The target, UDP-N-acetylglucosamine kinase from Ligilactobacillus agilis: MKKALILLAGPPGTGKTYFKNMIMARNDNFESTSVDVFKERLYDEIGFDNLDEKKVIDDNALYLFFQKVEEFMTLGKSIISDYPFSDKQYSELQRLSQKYGYFDITVSMYAADDVLYERQKSRDKDESRHLGHLMTHYHRGDVVKDRSKIEIMKSKKEYLDFNKKRGYNDFRLGYLIKFDVSDFSKADYEGVLREINSLIG

The starting design, an 82-residue minibinder: MPSWEDLSPEEKREERFRRRRVPFIELLIRKLKRKIRRGELTEEEIRRREREIKALIREYFKNEPEAAEYFLKELRKAVYGR

In silico complex, binder last:
């Protein structure tokens, strides 16, 4: 069995975390890490007063993420991570993968534009969504009674244009699997799982 | 000093990491200083935050003692005024 780095990529709203959890439930061989775990921890521990401070926190969270990936690689663990990966993460992930001899798989998850926007909009209104992702300022204990008032929520056009500019479905490290999740009830989760297992042995 | 294009791939990587770590430590110190000046923290909260930032400075700059010393000095100024 190869040491594998599995990257679940694609814009927000594609169910990357759901698929990650499905893989983890069926396979004890993967360690999981994500940039969002570090971001949310820092939002709570540090807080931010404006978007410039949020950016500094987000950049440090990315550094911590790369450190965690390297930690798992020194232990010889296979790794799964979900994030809207882009060029911002590519070079360091490639360097780590080459340094430690990992077999890379990118599962590029995608859906129709209307589906993506509605899923993301519903997600942002969900109480389980960490407010730090949604706010121009945030400190631990902050509450928002009406999430429809959140200032940084994008319009449909802004959301789709941002995703296209970032190239979330253009990201590819290693072997590429394209995975259409426009309709969750018809999505071929089992086929993608079999392909992943065939590639890593 | 060498320009970006003269740096080796490893030097470029370390510079990218330094460019992420330095602003984060500066942010922590600046936020602590502001909260102290505004009277928003108890003495206990100030000392806890000071200890936490010290530990982070030592971890982030464990191989860069001059940078660690610089930031420890800046933290001391923020907490004690000099």
């Amino acid at each position: 069995m190869k040491k594998a780095l599995i990257l679940l990529a694609g814009p927000p709203g594609t169910g990357k975390t759901y698929f990650k959890n499905m893989i983890m439930a069926r396979n004890d061989n993967f360690e999981s890490t994500s940039v969002d775990v570090f971001k949310e921890r820092l939002y709570d521990e540090i807080g931010f007063d404006n978007l410039d401070e949020k950016k500094v926190i987000d950049d440090n969270a990315l550094y911590l993420f790369f450190q965690k990936v390297e930690e798992f690689m020194t232990l010889g663990k296979s790794i799964i991570s979900d994030y809207p990966f882009s060029d911002k993460q590519y070079s360091e992930l490639q360097r780590l993968s080459q340094k430690y001899g990992y077999f890379d798989i990118t599962v590029s998850m995608y859906a129709a534009d209307d589906v993506l926007y509605e899923r993301q909009k519903s997600r942002d209104k969900d109480e389980s969504r960490h407010l730090g992702h949604l706010m121009t300022h945030y400190h631990r204990g902050d509450v928002v009674k009406d999430r429809s008032k959140i200032e940084i929520m994008k319009s449909k056009k802004e959301y789709l244009d941002f995703n296209k500019k970032r190239g979330y479905n253009d990201f590819r490290l290693g072997y590429l699997i394209k995975f259409d999740v426009s309709d969750f009830s018809k999505a071929d989760y089992e086929g993608v799982l079999r392909e992943i297992n065939s590639l890593i042995g | 000093m060498p320009s970006w294009e003269d740096l080796s791939p490893e030097e470029k990587r370390e510079e990218r990491f330094r460019r992420r770590r330095v602003p984060f430590i500066e942010l922590l110190i600046r936020k602590l200083k502001r909260k102290i000046r505004r009277g928003e923290l108890t003495e206990e909260e100030i000392r806890r935050r000071e200890r936490e930032i010290k530990a982070l400075i030592r971890e982030y700059f464990k191989n860069e003692p001059e940078a660690a010393e610089y930031f420890l000095k800046e933290l001391r100024k923020a907490v004690y005024g000099r």

The site is mostly helical. The target's L42, I46, V56 and I57 form a hydrophobic patch, bordered by the acids D49 and E53. Beyond D59 and N60 lie the aromatic Y63 and F66, then E92 and R95. The binder lays its first helix along this surface, from R13 to R34, and its second helix contributes Y60. The structures are models, and every effect on binding is computed from them rather than measured.

## Mutant 1: R21M and F24L

Against the starting design, the predicted outcome for R21M with F24L is a loss. M21 still lies against the target's Y63, but where F24 spans the target's I46, V56 and N60, leucine reaches only N60. The binder's Y60 also loses its hydrogen bond to N60 and its packing on Y63. I suspect the smaller side chain underfills the patch, though the two mutations cannot be separated.

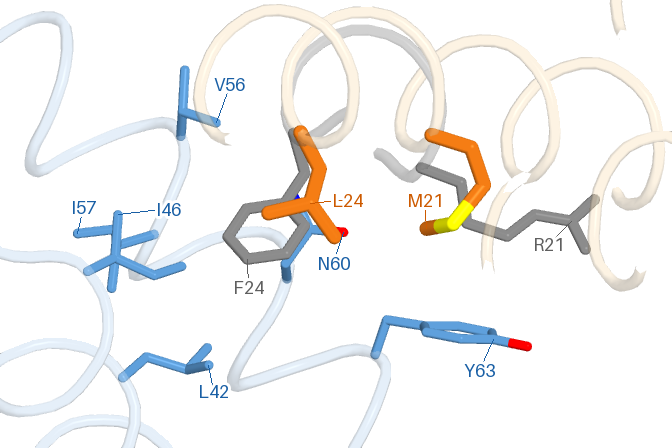
F24L and R21M near the target's I46, V56, N60 and Y63, with old side chains gray, new ones orange and target residues blue. Throughout, dashed lines are the polar contacts of just the one model drawn; the text follows the consensus of the predictions, so the two can differ.

## Mutant 2: P23K and Y70E

Judged against the starting design, P23K with Y70E improves predicted binding. Lysine packs on the target's V56 as proline did, and position 70, in the third helix, has no stable contact either way. F24 even loses the target's I46, so the contacts do not explain the gain. Removing a proline may steady the first helix. This mutant becomes the working design.

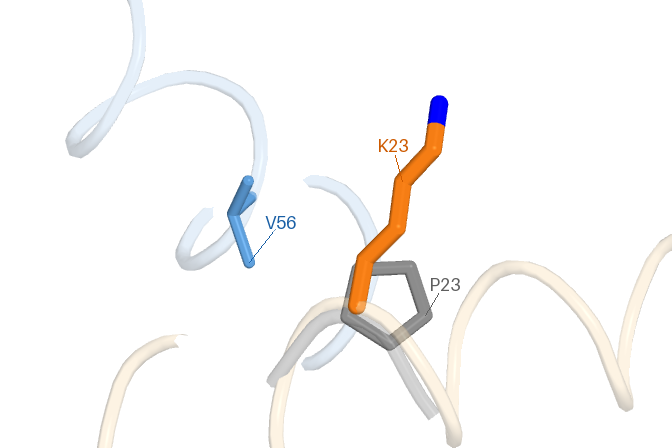
P23K beside the target's V56.

## Mutant 3: L27A and K31F

As I read the model, L27A with K31F is a non-event for binding. A27 only grazes the target's V56, while F31 gives up lysine's salt bridges to the target's D49 and E53 and packs on E53 and V56, as L27 did. The binder shifts, F24 gains the target's L42 and I57, and R13 and F17 lose their hold on E92. The ring may be compensating for the missing leucine. Neither mutation is kept.

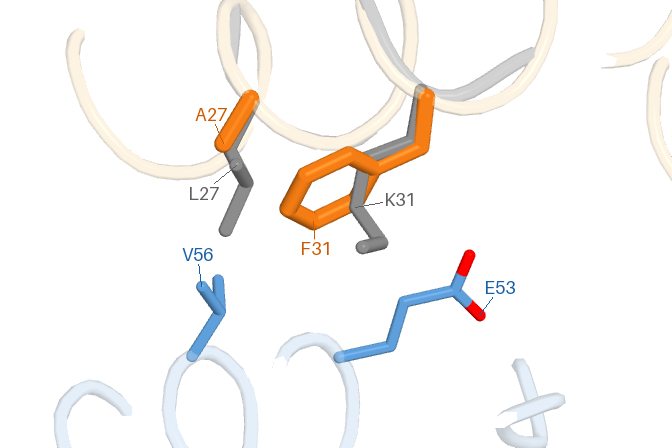
K31F and L27A near the target's E53 and V56, with the old binder superposed on the new pose.

## Mutant 4: R13Y, R21L and L27F

R13Y, R21L and L27F are expected to lower affinity sharply. Y13 replaces a salt bridge to the target's E92 with a hydrogen bond, and F27 keeps leucine's partners. L21 and the binder's Y60 both come off the target's Y63. New contacts from F24 and E10 apparently cannot make up for the missing charge pair and aromatic packing.

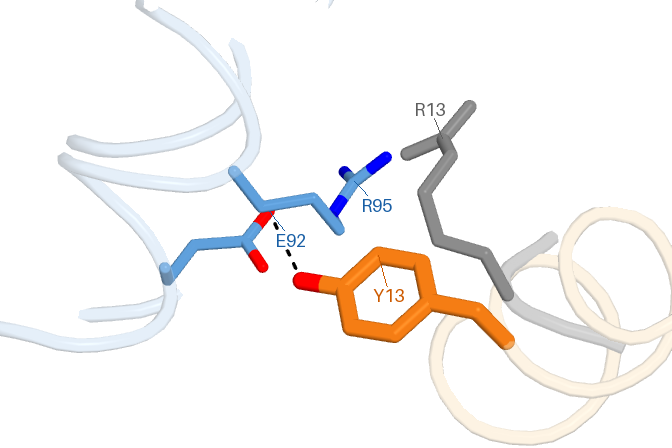
R13Y beside the target's E92 and R95, with the old binder superposed on the new pose.

## Mutant 5: F17Y, L27Y and R34L

The predicted affinity with F17Y, L27Y and R34L roughly equals that of the working design, which stays unchanged. In a shifted pose, Y17 adds a hydrogen bond to the target's E92 and packing on Y63. Y27 keeps the target's V56 but not E53, and L34 forfeits the salt bridge to D49. These gains and losses plausibly cancel.

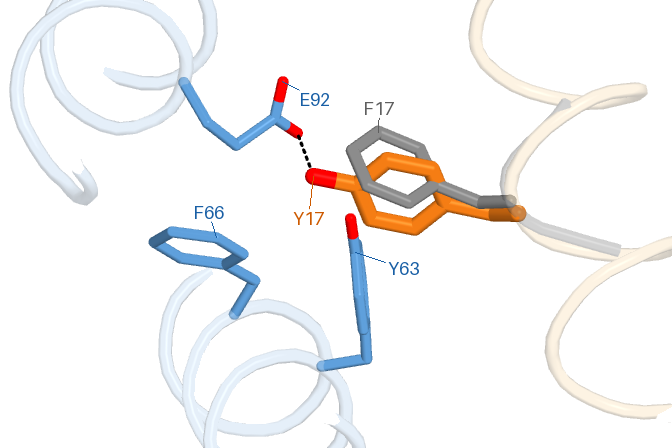
F17Y among the target's Y63, F66 and E92, with the old binder superposed on the new pose.

## Mutant 6: E10D and L27V

Relative to the working design, the computed outcome for E10D with L27V is a large loss. The binder has no reliable placement, so there are no new contacts to read. E10 only brushes the target's R95, whereas L27 packs on E53 and V56. Valine's poor helix propensity could matter, but its shortness is an incomplete explanation, since alanine was tolerated alongside F31.

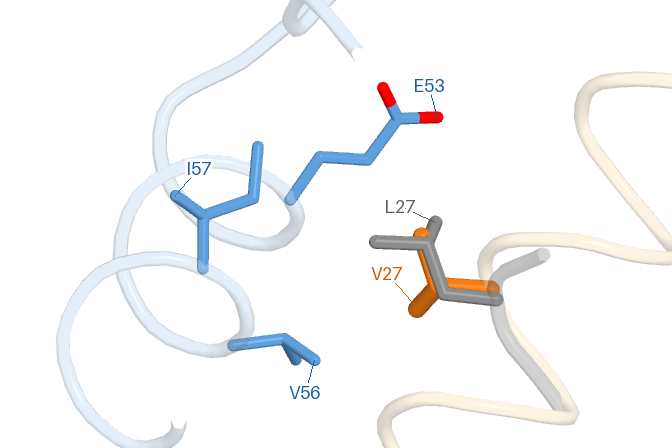
L27V near the target's E53, V56 and I57.

## Mutant 7: K31A and Y60F

Compared with the working design, K31A with Y60F greatly diminishes predicted binding. Again the model cannot settle on a pose. Alanine lacks both the chain that packs on the target's I46 and the charge that pairs with D49 and E53. Phenylalanine lacks the hydroxyl for a hydrogen bond to the target's N60. Either deficit could be responsible.

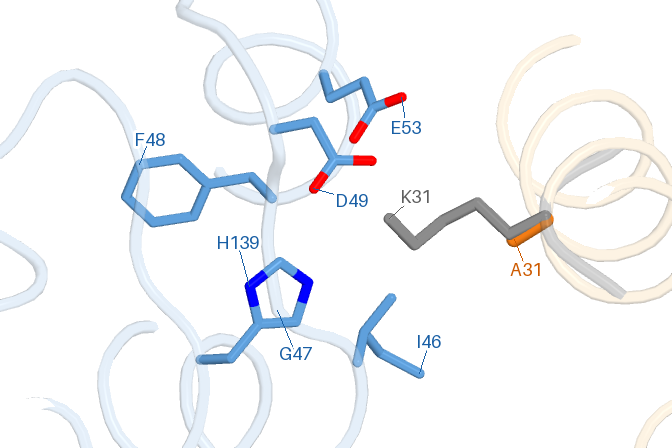
K31A near the target's I46, D49 and E53, with the mutant superposed on the earlier pose.

## Mutant 8: R13K, F24Y and R34N

By my reading of the prediction, R13K, F24Y and R34N are a loss for binding. Y24 keeps phenylalanine's contacts. K13, however, loses the salt bridge to the target's E92 while remaining near the like-charged R95, and N34 lets go of D49. A new bridge from R30 to the target's E53 seems too little to repay losses at both ends of the helix.

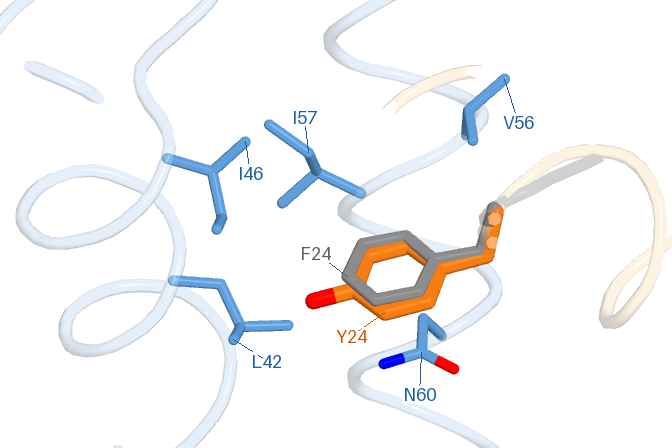
F24Y among the target's L42, I46, V56, I57 and N60.

## Mutant 9: R20H, R21H and K33R

R20H, R21H and K33R are expected to raise affinity. The histidines keep the arginines' partners, H20 on the target's D59 and H21 on Y63, and position 33 remains out of contact. Elsewhere, F24 regains the target's I46 and R30 bridges to E53. Neither old arginine formed a salt bridge, so more compact side chains may simply let the helix seat better. All three mutations enter the working design.

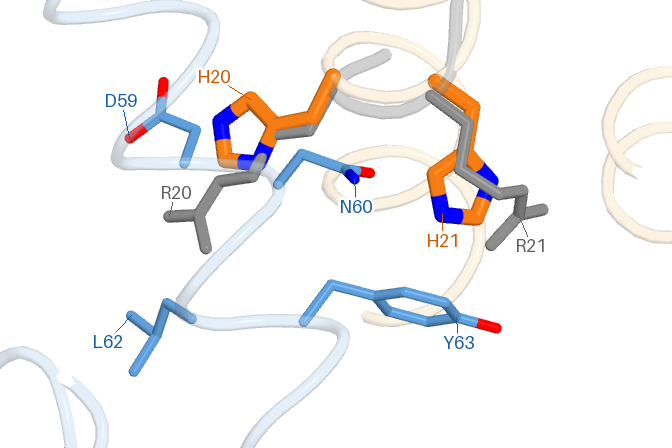
R20H and R21H beside the target's D59, N60 and Y63.

## Mutant 10: L27F and K31W

The modelled affinity with L27F and K31W trails far behind that of the working design. F27 adds the target's I46 to its contacts, and W31 packs on I46 and hydrogen-bonds to its backbone. But both K31 salt bridges disappear, along with the one from R30, and only R34 gains one. Extra bulk seems a poor exchange here for charge beside the target's acids.

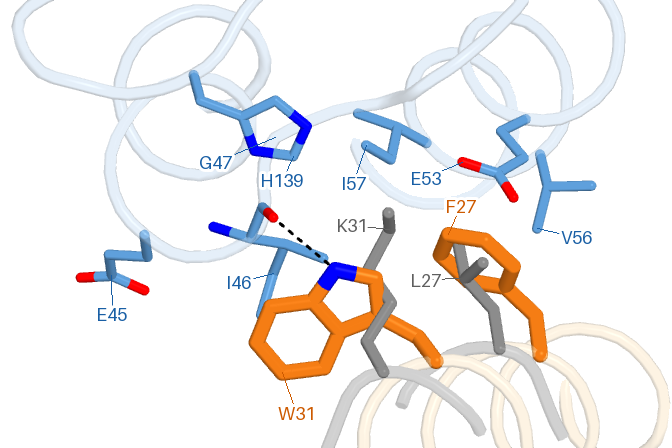
L27F and K31W near the target's I46, E53, V56 and I57.

## Mutant 11: R16K, H20V and L28I

With the working design as reference, the predicted outcome for R16K, H20V and L28I is a gain. V20 packs on the target's N60 as well as D59, I28 keeps I46, and position 16 stays clear of the interface. F24 now reaches the target's L42 too. I infer a snugger fit around the hydrophobic patch, without crediting any single mutation. All three are carried forward.

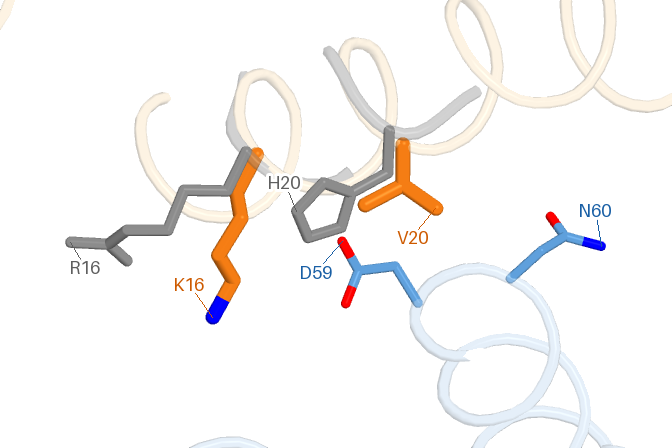
H20V and R16K, shown with the target's D59 and N60.

## Mutant 12: V20Y, H21R and Y60Q

Set against the working design, V20Y, H21R and Y60Q weaken predicted binding. The restored R21 still packs on the target's Y63, but Y20 loses the target's N60. The binder's Q60 neither hydrogen-bonds to N60 nor packs properly on Y63. Glutamine is polar enough, but probably lacks the reach and flat face of tyrosine.

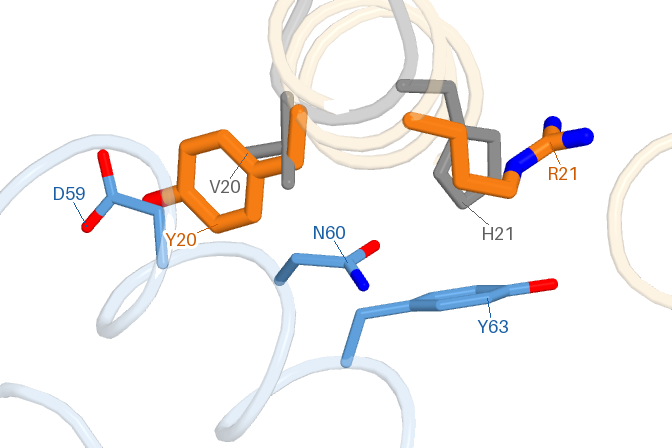
V20Y and H21R beside the target's D59, N60 and Y63.

## Mutant 13: R13Q, F24T and K31Y

As I see the prediction, R13Q, F24T and K31Y are a heavy loss for binding. No trustworthy pose emerges. The mutations remove the charges facing the target's E92, D49 and E53, together with the ring covering the hydrophobic patch, so both ends and the middle are presumably weakened at once.

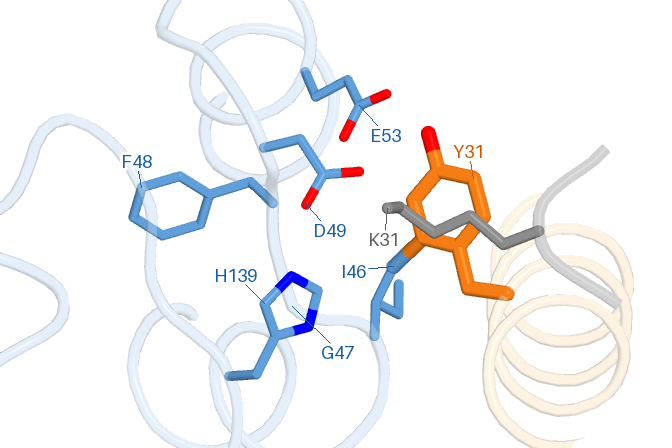
K31Y near the target's I46, D49 and E53.

## Mutant 14: V20T, F24E and K31L

V20T, F24E and K31L are expected to reduce affinity severely. The binder's position is again uncertain. Threonine preserves valine's shape, but E24 would put a charge against the target's L42, I46 and V56, and L31 cannot pair with the nearby acids. Those two look the likelier causes.

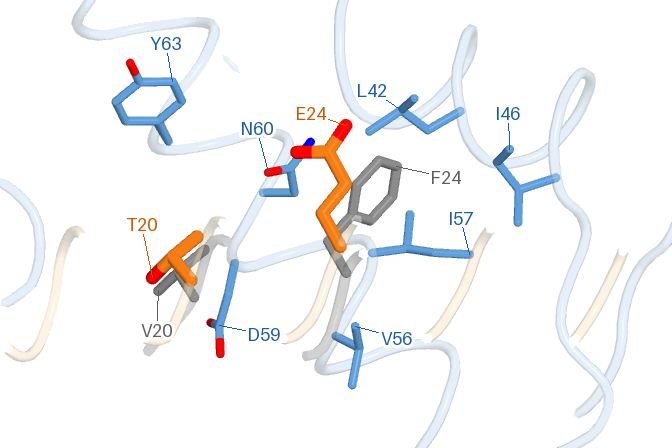
F24E and V20T near the target's L42, I46, V56, D59 and N60, with the mutant superposed on the earlier pose.

## Mutant 15: H21D, K31S and Y60S

The computed affinity with H21D, K31S and Y60S falls far short of the working design's. D21 and the binder's S60 both abandon the target's Y63, and the hydrogen bond to N60 goes too. S31 hydrogen-bonds to the backbone of the target's I46 but makes no salt bridges. These short side chains appear unable to replace the lost packing and charge.

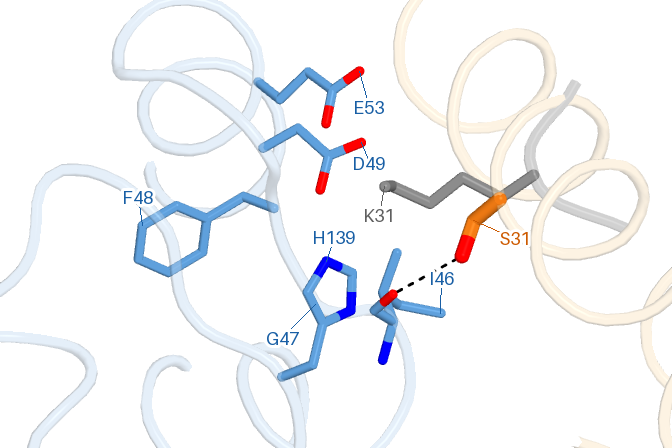
K31S near the target's I46, D49 and E53.

## Mutant 16: V20A, F24L and L27Q

Next to the working design, the modelled outcome for V20A, F24L and L27Q is a large loss. A20 offers only a backbone hydrogen bond to the target's N60, L24 loses L42, and Q27 loses V56 and I57. The binder shifts and picks up polar contacts, including a bridge from its E52 to the target's R140. They seem no substitute for covering the hydrophobic patch.

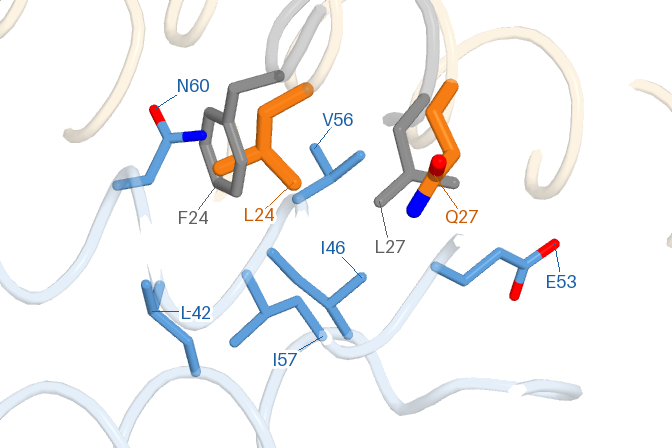
F24L and L27Q near the target's L42, I46, E53, V56 and I57.

## Mutant 17: R13Y, F24Y and L27N

Judged against the working design, R13Y, F24Y and L27N leave predicted binding much poorer. Y24 retains all of phenylalanine's partners, so the contacts point elsewhere. Y13 has no salt bridge to the target's E92, and the short, polar N27 holds only V56. The pose also shifts, and F17 loses the target's E92.

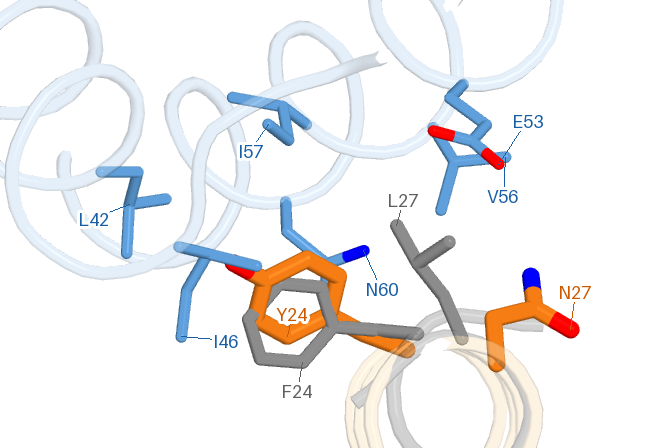
F24Y and L27N among the target's L42, I46, E53, V56, I57 and N60.

## Mutant 18: R13Q, K23Y and Y60Q

To my eye, the model makes R13Q, K23Y and Y60Q a loss for binding. Y23 packs on the target's V56 as lysine did. Q13 touches the target's E92 without a salt bridge, while the binder's Q60 loses the hydrogen bond to N60 and scarcely meets Y63. Two glutamines apparently cannot stand in for a charge and a ring.

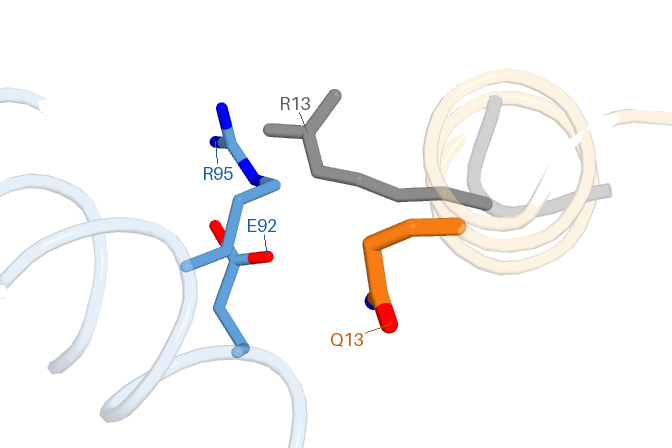
R13Q beside the target's E92 and R95.

## What this target wants

The best design is mutant 11, which has a confidently modelled interface and is predicted to bind far better than the start. It carries R16K, R20V, R21H, P23K, L28I, K33R and Y70E.

Its sequence: MPSWEDLSPEEKREEKFRRVHVKFIELIIRKLRRKIRRGELTEEEIRRREREIKALIREYFKNEPEAAEEFLKELRKAVYGR

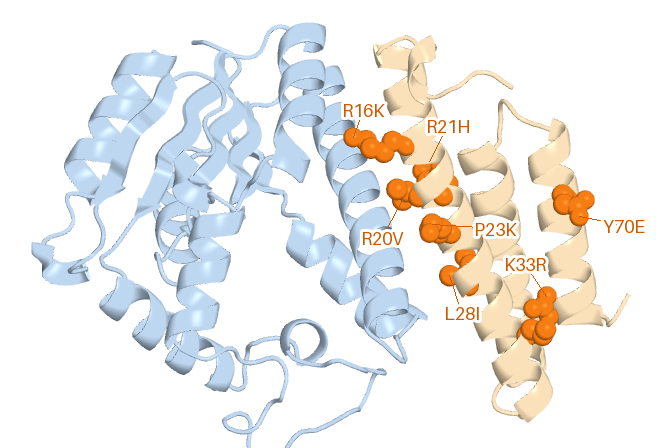
The whole final complex, with the target pale blue, the binder pale orange and side chains that differ from the start as orange spheres.

The predictions favor a hydrophobic center with charged ends, though every mutant combines mutations, so individual assignments are inferences. At the center, the binder's F24 covers the target's L42, I46 and V56, supported by L27 and I28. Every mutant replacing F24 fares worse. Position 27 tolerates alanine or tyrosine in shifted poses, but nothing tried there brings a gain.

At one end, the binder's R30, K31 and R34 meet the target's D49 and E53. Lysine is favored at 31, and only phenylalanine, paired with A27, breaks even. At the other end, the models favor R13 against the target's E92, with an aromatic residue at 17 over F66. Between them, the binder's Y60 supplies both a hydrogen bond to the target's N60 and a ring against Y63.

The predicted gains come around these anchors, in mutants with a compact valine at 20, histidine at 21 and lysine in place of proline at 23. The models argue against small or charged residues at 24, polar ones at 27, replacing R13 or Y60, and giving up the target's acidic partners for extra bulk.